# Designing a minibinder against a SleB domain protein

The target is the cell wall hydrolase SleB domain-containing protein from Hyphomicrobiales.

Target sequence: MESERARELNCLARGIYFEARGESIRGMLAVGRVILNRVKSKAYPETVCGVVYQNKEKHNRCQFSFACDGKPDTIKERAEWGAILMHAAWLLASDKEETSPRLVRFATHYHADYVSPHWSRVLVLAGRIGHHLFYYDPTA

Starting binder sequence: MKLTDELLRKMLRIVKIVIRAGFATGDITGPFTEKELSEMERHMFSFLEFMKEYGVTDEEVEELKKIVRKFLERLRELR

Modelled complex:
Amino acid sequence: MESERARELNCLARGIYFEARGESIRGMLAVGRVILNRVKSKAYPETVCGVVYQNKEKHNRCQFSFACDGKPDTIKERAEWGAILMHAAWLLASDKEETSPRLVRFATHYHADYVSPHWSRVLVLAGRIGHHLFYYDPTA
Amino acid sequence: MKLTDELLRKMLRIVKIVIRAGFATGDITGPFTEKELSEMERHMFSFLEFMKEYGVTDEEVEELKKIVRKFLERLRELR
């Protein structure tokens, strides 16, 4: 139980670190919530580690580029890691959406505000937090 | 909405486990400079203050800060 929880926490924290470090606290919680929402979705793996490292075996096809770039994914910004672990623990402490911004309650997708992925045309924009636009799938 | 007593106790236990175990799994081991420890404290305290937006009380935040300070003292002792 504790070893599985520690593994899931580490994977969630790594997802947040590599995808959202440098964002506001709200931005980091929002990205972490997207990961957790994917875990609850039938379209994604059932575990946090599964979602974060989805398609790792297929080089450059991972959901998160850090997981597939063929390089060690080391934590170089040591001062920030403790807080990010606390973000992840906070998100995991409750099933309720109140541990993250409300607008990402159902979000499963996001992108940087300077890109325009094709799927953003068919999903519902939930809102912006920092440099990210968040979306949910109304058919899910 | 306020955290329940059960959720708060779970948070305290999780924070302790995360601090001890999560640093090791991130390849974050000592020694740490005073600058690094100060920055770690600042980041962690900022998040604890942020939790007040979710109903965590001033008293609960101060208790969590004590746990973080004890952890940072242990990191300072690493050689």

All structures and binding outcomes here are predicted by computation, and none has been measured.

## Variant 1

With lysine in place of Glu36 and tyrosine in place of Val56, is the binder predicted to be tighter or looser than the starting design?

Result: Far looser, so the starting design remains the current lead. Glu36, in the binder's second helix, forms a salt bridge with target Arg78, while loop residue Val56 has no steady contact. The variant cannot be placed reliably on the target. Charge repulsion between lysine and Arg78 is a plausible cause, but neither mutation is tested alone.

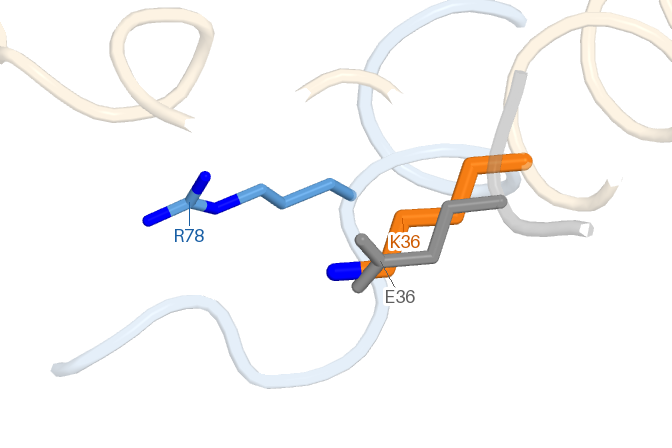
Lysine in place of Glu36 near target Arg78, with the old side chain gray, the new one orange and the target blue. Each close-up shows one of several predicted models, with close polar atoms joined by dashes; a bond that most other predictions lack is treated as absent in the text.

## Variant 2

If the binder had alanine in place of Met1, would the modelled complex be more or less stable?

Result: About equally stable, and the current lead stays. Met1, at the tip of the binder chain, only grazes target Glu98, and alanine makes no lasting contact. There seems to be little to lose here.

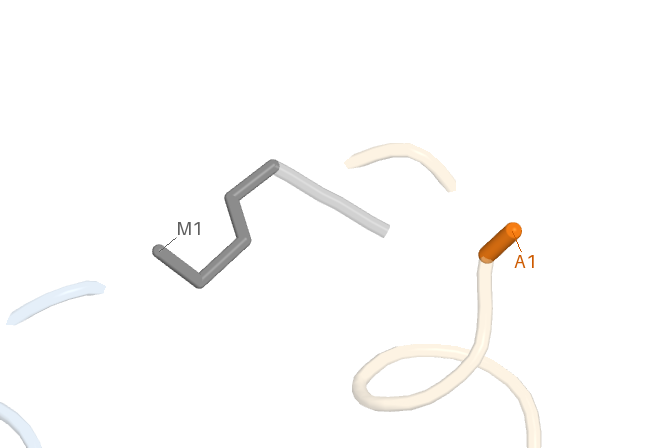
Alanine in place of Met1, with the old binder overlaid on the new pose and no target residue close enough to draw.

## Variant 3

Is a variant with histidine in place of Thr25 and valine in place of Phe47 predicted to bind more strongly?

Result: No, it appears to bind more weakly, and both mutations are dropped. In the first helix, histidine loses Thr25's hydrogen bond to target Asn10, though binder Asp27 picks up that partner. In the second, Phe47 lies against target Ile25, Met86, His87 and Trp90; valine adds Ala83 but no longer reaches Ile25 or Trp90. Either the lost threonine bond or the reduced hydrophobic cover could be responsible.

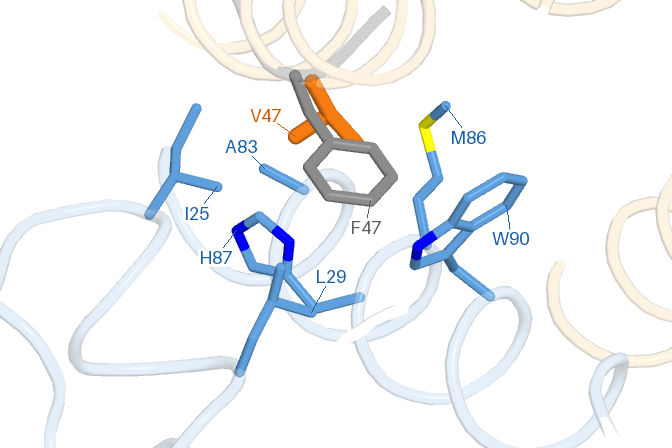
Valine in place of Phe47, among target Ile25, Ala83, Met86, His87 and Trp90.

## Variant 4

How should a variant with valine in place of Met40 and glutamine in place of Met44 rank against the current lead in predicted binding?

Result: Below it, so neither mutation is kept. In the second helix, valine retains Met40's contact with target Ala79. Met44 covers target Gly82, Ala83 and Met86, whereas glutamine keeps Met86, gives up Ala83 and hydrogen bonds to the Gly82 backbone. Burying a polar amide may cost more than that bond repays, but valine could also explain the loss.

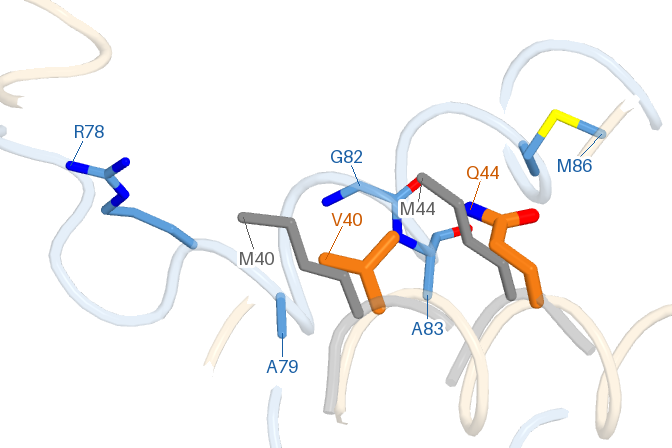
Glutamine in place of Met44 and valine in place of Met40, beside target Ala79, Gly82, Ala83 and Met86.

## Variant 5

Relative to the current lead, is tryptophan in place of Phe23 expected to give a tighter or a looser binder?

Result: Neither; predicted affinity is similar, and Phe23 stays. This first-helix residue rests on target Gly82 and Leu85, while tryptophan finds no steady partner. Binder Ile28 also leaves target Ile75 and Arg78. The contacts do not explain why these losses are tolerated.

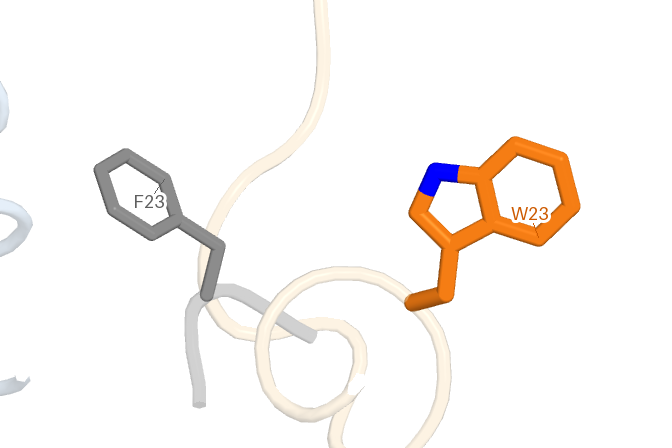
Tryptophan in place of Phe23, with the old binder overlaid on the new pose and no target residue within drawing range.

## Variant 6

With serine in place of Met40 and valine in place of His43, would the computed complex be more or less stable?

Result: Less stable, and the pair is discarded. Serine only brushes target Ala79, against which Met40 packs. Valine trades His43's contacts with target Ala79 and Glu80 for Ala83, while binder Glu39 comes against Ala79. The shorter side chains probably cover this stretch of target helix less well, though their effects cannot be separated.

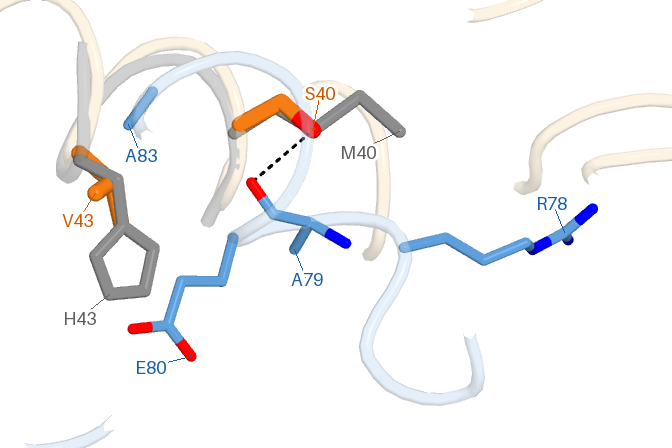
Valine in place of His43 and serine in place of Met40, near target Ala79, Glu80 and Ala83.

## Variant 7

Is valine in place of Met40, on its own, predicted to strengthen binding?

Result: No, binding appears weaker, so Met40 stays. Valine still touches target Ala79, but target Ala83 passes from binder Met44 to His43, and binder Ile28 loses target Ile75. This mutation is therefore unfavorable even without the glutamine of variant 4. A short, branched side chain may fit both the helix and the target surface less well than flexible methionine.

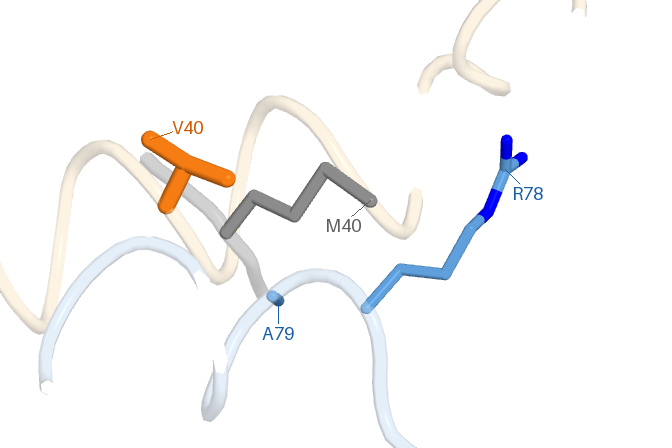
Valine in place of Met40, beside target Arg78 and Ala79.

## Variant 8

Where should methionine in place of Lys10, together with histidine in place of Met40, rank in predicted binding?

Result: Far below the current lead, which stands. In the first helix, methionine packs against target Ala93, which Lys10 hardly reaches. Histidine keeps target Ala79, hydrogen bonds to its backbone and adds Gly82. However, binder Ile28 loses target Ile75, binder Met44 loses target Ala83, and binder His43 swaps target Glu80 for Ala83. A rigid, polar ring may disturb packing that Met40 accommodates, although Met10 could contribute.

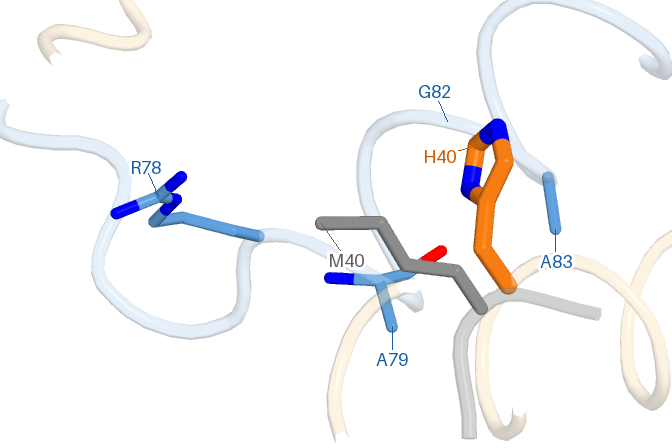
Histidine in place of Met40, with target Arg78, Ala79, Gly82 and Ala83.

## Variant 9

Does asparagine in place of Leu3 make the modelled binder tighter or looser?

Result: Neither; predicted affinity matches the current lead, which is retained. Neither side chain engages the target steadily from this loop. Binder Ile28 again loses target Ile75, suggesting that this loss alone does not explain the Met40 results.

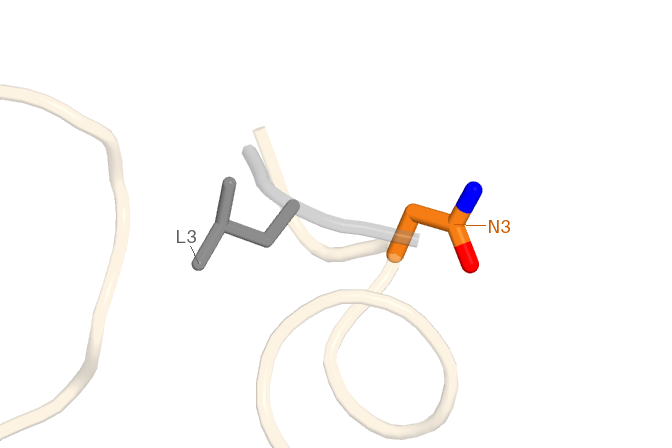
Asparagine in place of Leu3, with the old binder overlaid on the new pose and no target residue near enough to show.

## Variant 10

If the binder had methionine in place of Ala21 and phenylalanine in place of Ile28, would the predicted complex be more or less stable?

Result: More stable, and this variant becomes the current lead. In the first helix, Ala21 has no steady partner, while methionine reaches target Ala6. In the loop between the helices, Ile28 touches target Ile75, Arg78 and Trp81, whereas phenylalanine lies against Trp81, Gly82 and Leu85. Binder Asp27 also gains packing and a hydrogen bond with Trp81. Larger hydrophobic side chains plausibly bury more surface, but the credit belongs to the pair.

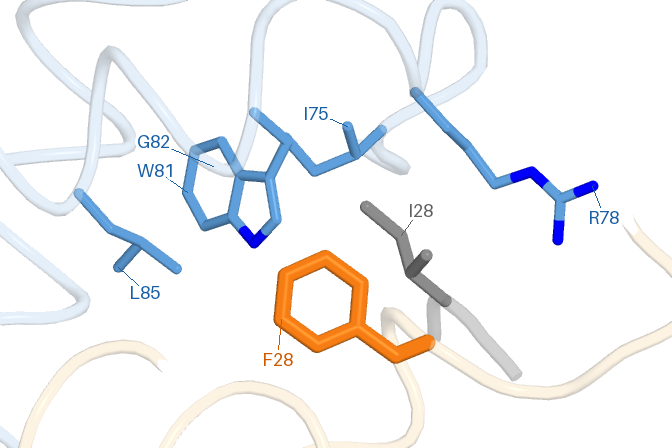
Phenylalanine in place of Ile28, among target Ile75, Arg78, Trp81, Gly82 and Leu85.

## Variant 11

Is a variant with glutamate in place of Ile17 predicted to bind more strongly than the current lead?

Result: No, it appears comparable and is not adopted. Ile17, in the first helix, skims target Leu9. Glutamate forms a salt bridge with target Arg5, and binder Asp27 gains a hydrogen bond to target Asn10. Competition from water may leave these polar contacts with little net benefit.

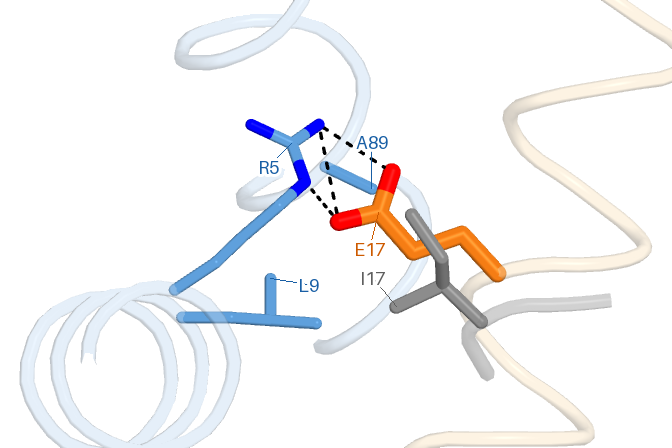
Glutamate in place of Ile17, near target Arg5, Leu9 and Ala89.

## Variant 12

How should threonine in place of Met51 rank against the current lead in computed binding?

Result: Level with it, so Met51 stays. Both side chains meet target Trp90 from the second helix, which suggests that this contact does not need methionine's length.

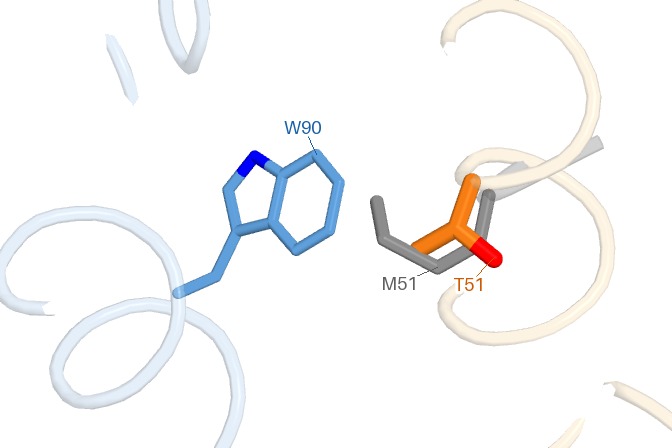
Threonine in place of Met51, beside target Trp90.

## Variant 13

With methionine in place of Phe50, is the binder expected to be tighter or looser?

Result: Looser, and Phe50 is retained. Its ring, on the second helix, spans target Ile25, Arg26 and Leu29. Methionine keeps Ile25 and Leu29 but loses Arg26. A broad aromatic face seems to cover this patch better than a narrow hydrophobic chain.

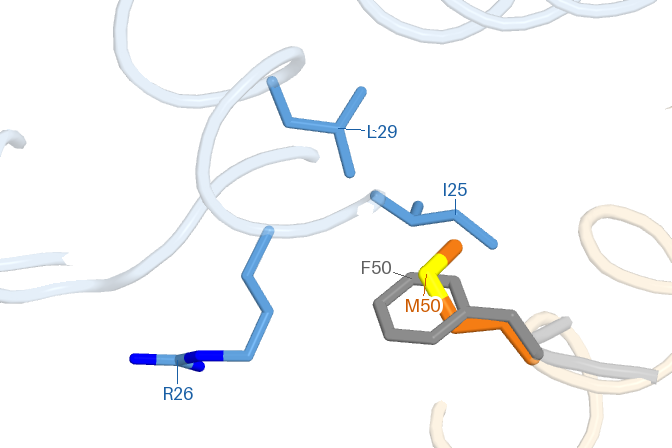
Methionine in place of Phe50, with target Ile25, Arg26 and Leu29.

## Variant 14

Would histidine in place of Met21 make the modelled complex more or less stable?

Result: About equally stable, and Met21 stays. Histidine rests against target Ala6 as methionine does, so this contact apparently tolerates quite different chemistry at a similar size.

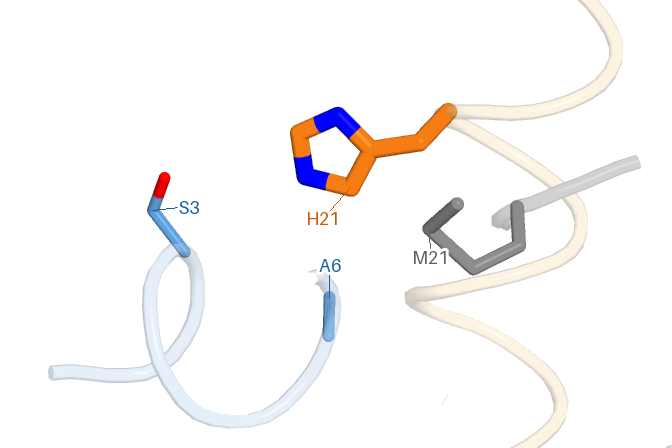
Histidine in place of Met21 near target Ser3 and Ala6, with the old binder overlaid on the new pose.

## Variant 15

Is phenylalanine in place of Tyr54 predicted to strengthen binding?

Result: No, binding appears comparable, and Tyr54 stays. This second-helix tyrosine touches target Trp90 and Thr99. Phenylalanine keeps only Trp90, while binder Asp27 gains a hydrogen bond to target Asn10. The hydroxyl seems dispensable in this pose.

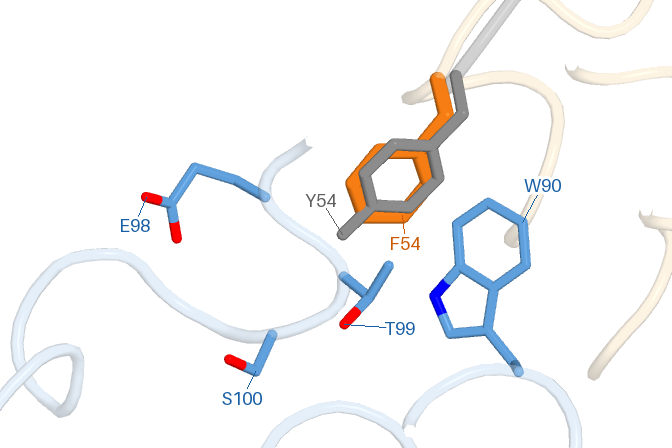
Phenylalanine in place of Tyr54, near target Trp90, Glu98, Thr99 and Ser100.

## Variant 16

Where should isoleucine in place of Asp27 rank in predicted binding?

Result: Below the current lead, so Asp27 stays. Both loop side chains lie against target Trp81, but isoleucine cannot make aspartate's hydrogen bond to it. Binder His43 also loses target Ala79. One reasonable inference is that Trp81 benefits from a polar partner as well as packing.

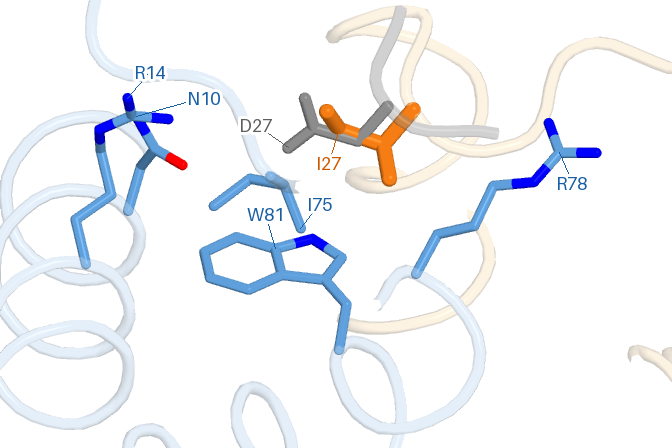
Isoleucine in place of Asp27, among target Asn10, Arg14, Ile75, Arg78 and Trp81.

## Variant 17

Relative to the current lead, is a binder with asparagine in place of Gly22 predicted to be tighter or looser?

Result: Far tighter, making it the current lead. Gly22, in the first helix, has no steady contact in the preceding lead, whereas asparagine hydrogen bonds to target Trp81. The pose shifts, bringing binder Met1 against target Trp90, Ala93 and Ser94. Meanwhile binder Asp27 leaves Trp81, and binder Ile14 leaves target Ala89. The gain may come from the new bond, the repositioning or both.

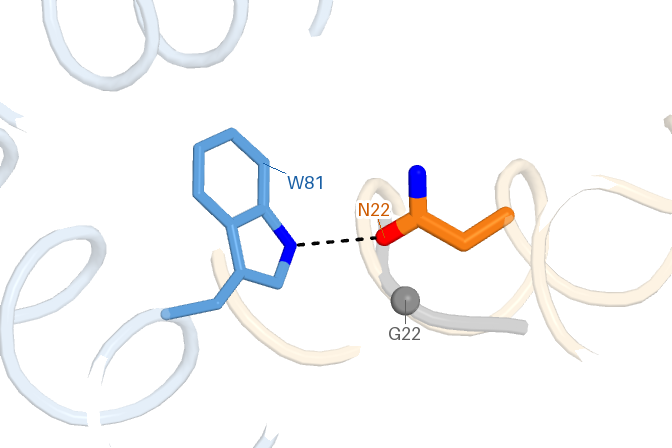
Asparagine in place of Gly22 beside target Trp81, with the old binder overlaid on the new pose.

## Variant 18

If the binder had tryptophan in place of Thr29, would the computed complex be more or less stable?

Result: Much less stable, and Thr29 stays. This loop residue makes a backbone hydrogen bond with target Arg78. With tryptophan, no dependable bound arrangement emerges, so its contacts are unknown. The bulky ring might crowd the target or reshape the loop.

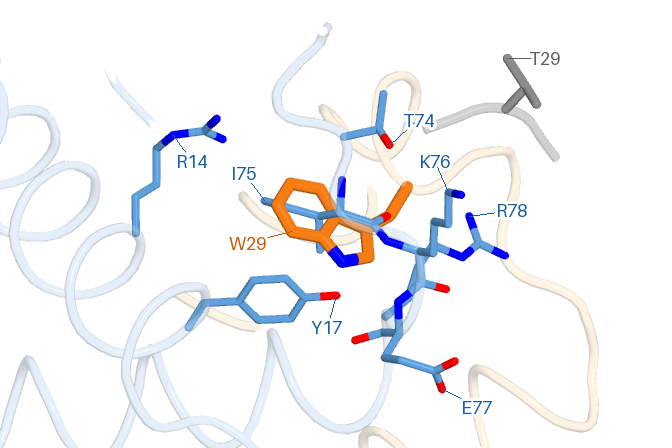
Tryptophan in place of Thr29, overlaid on the earlier design's pose, near target Arg14, Tyr17, Ile75 and Arg78.

## Variant 19

How should isoleucine in place of Phe28 rank against the current lead in predicted binding?

Result: Level with it, so Phe28 stays. In the shifted pose, phenylalanine touches target Ile75, Arg78 and Trp81, while isoleucine keeps only Arg78. Binder Asn22 gains a hydrogen bond to target Asn10, perhaps compensating, and binder Ile14 loses target Ala6. The ring appears unnecessary with Asn22 present, which does not settle its role in variant 10.

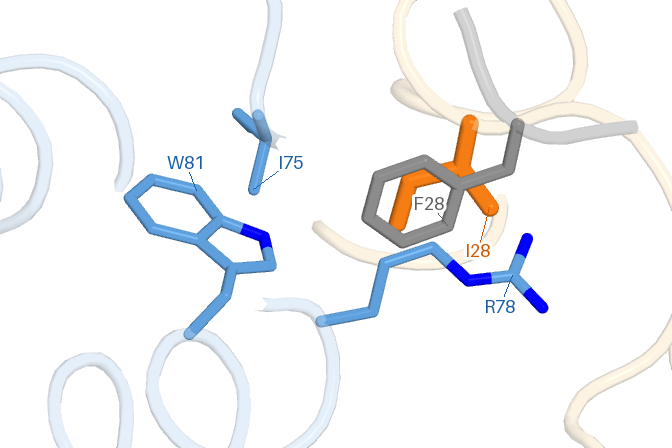
Isoleucine in place of Phe28, with target Ile75, Arg78 and Trp81.

## The final design and what this target wants

The best design overall is variant 17, predicted to bind far more strongly than the start. It carries methionine in place of Ala21, asparagine in place of Gly22 and phenylalanine in place of Ile28.

Final binder sequence: MKLTDELLRKMLRIVKIVIRMNFATGDFTGPFTEKELSEMERHMFSFLEFMKEYGVTDEEVEELKKIVRKFLERLRELR

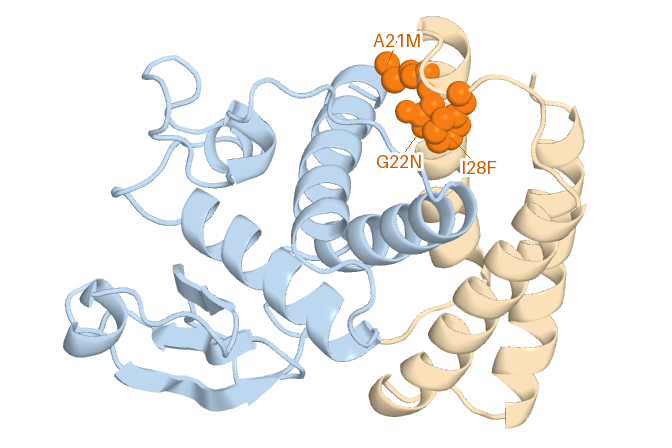
The whole final complex, with the target pale blue, the binder pale orange and side chains that differ from the start as orange spheres.

The predictions favor hydrophobic cover along the target helix from Ala79 to Trp90. Flexible methionines at binder positions 40 and 44 suit the small target residues Ala79, Gly82 and Ala83, while binder Phe47 and Phe50 extend the cover toward target Ile25. Single mutations support Met40 and Phe50; the evidence for Met44 and Phe47 comes only from pairs. Binder Leu7, Met11, Ile14 and Val18 add packing from the first helix, but remain untested.

The predictions also favor a hydrogen-bonding partner for target Trp81, best supplied here by binder Asn22. Target Arg78 is held by backbone hydrogen bonds with binder residues 29 to 31 and by a salt bridge with binder Glu36, which argues for preserving the loop's shape and that negative charge. Binder positions 17, 21, 28, 51 and 54 each tolerate an alternative in the setting tested.

The models disfavor short or polar replacements for Met40, methionine at 50, tryptophan at 29, isoleucine at 27 while Asp27 bonds to target Trp81, and lysine at 36 combined with tyrosine at 56. An added hydrogen bond or salt bridge does not reliably improve predicted binding, so each is best judged together with the packing that changes around it.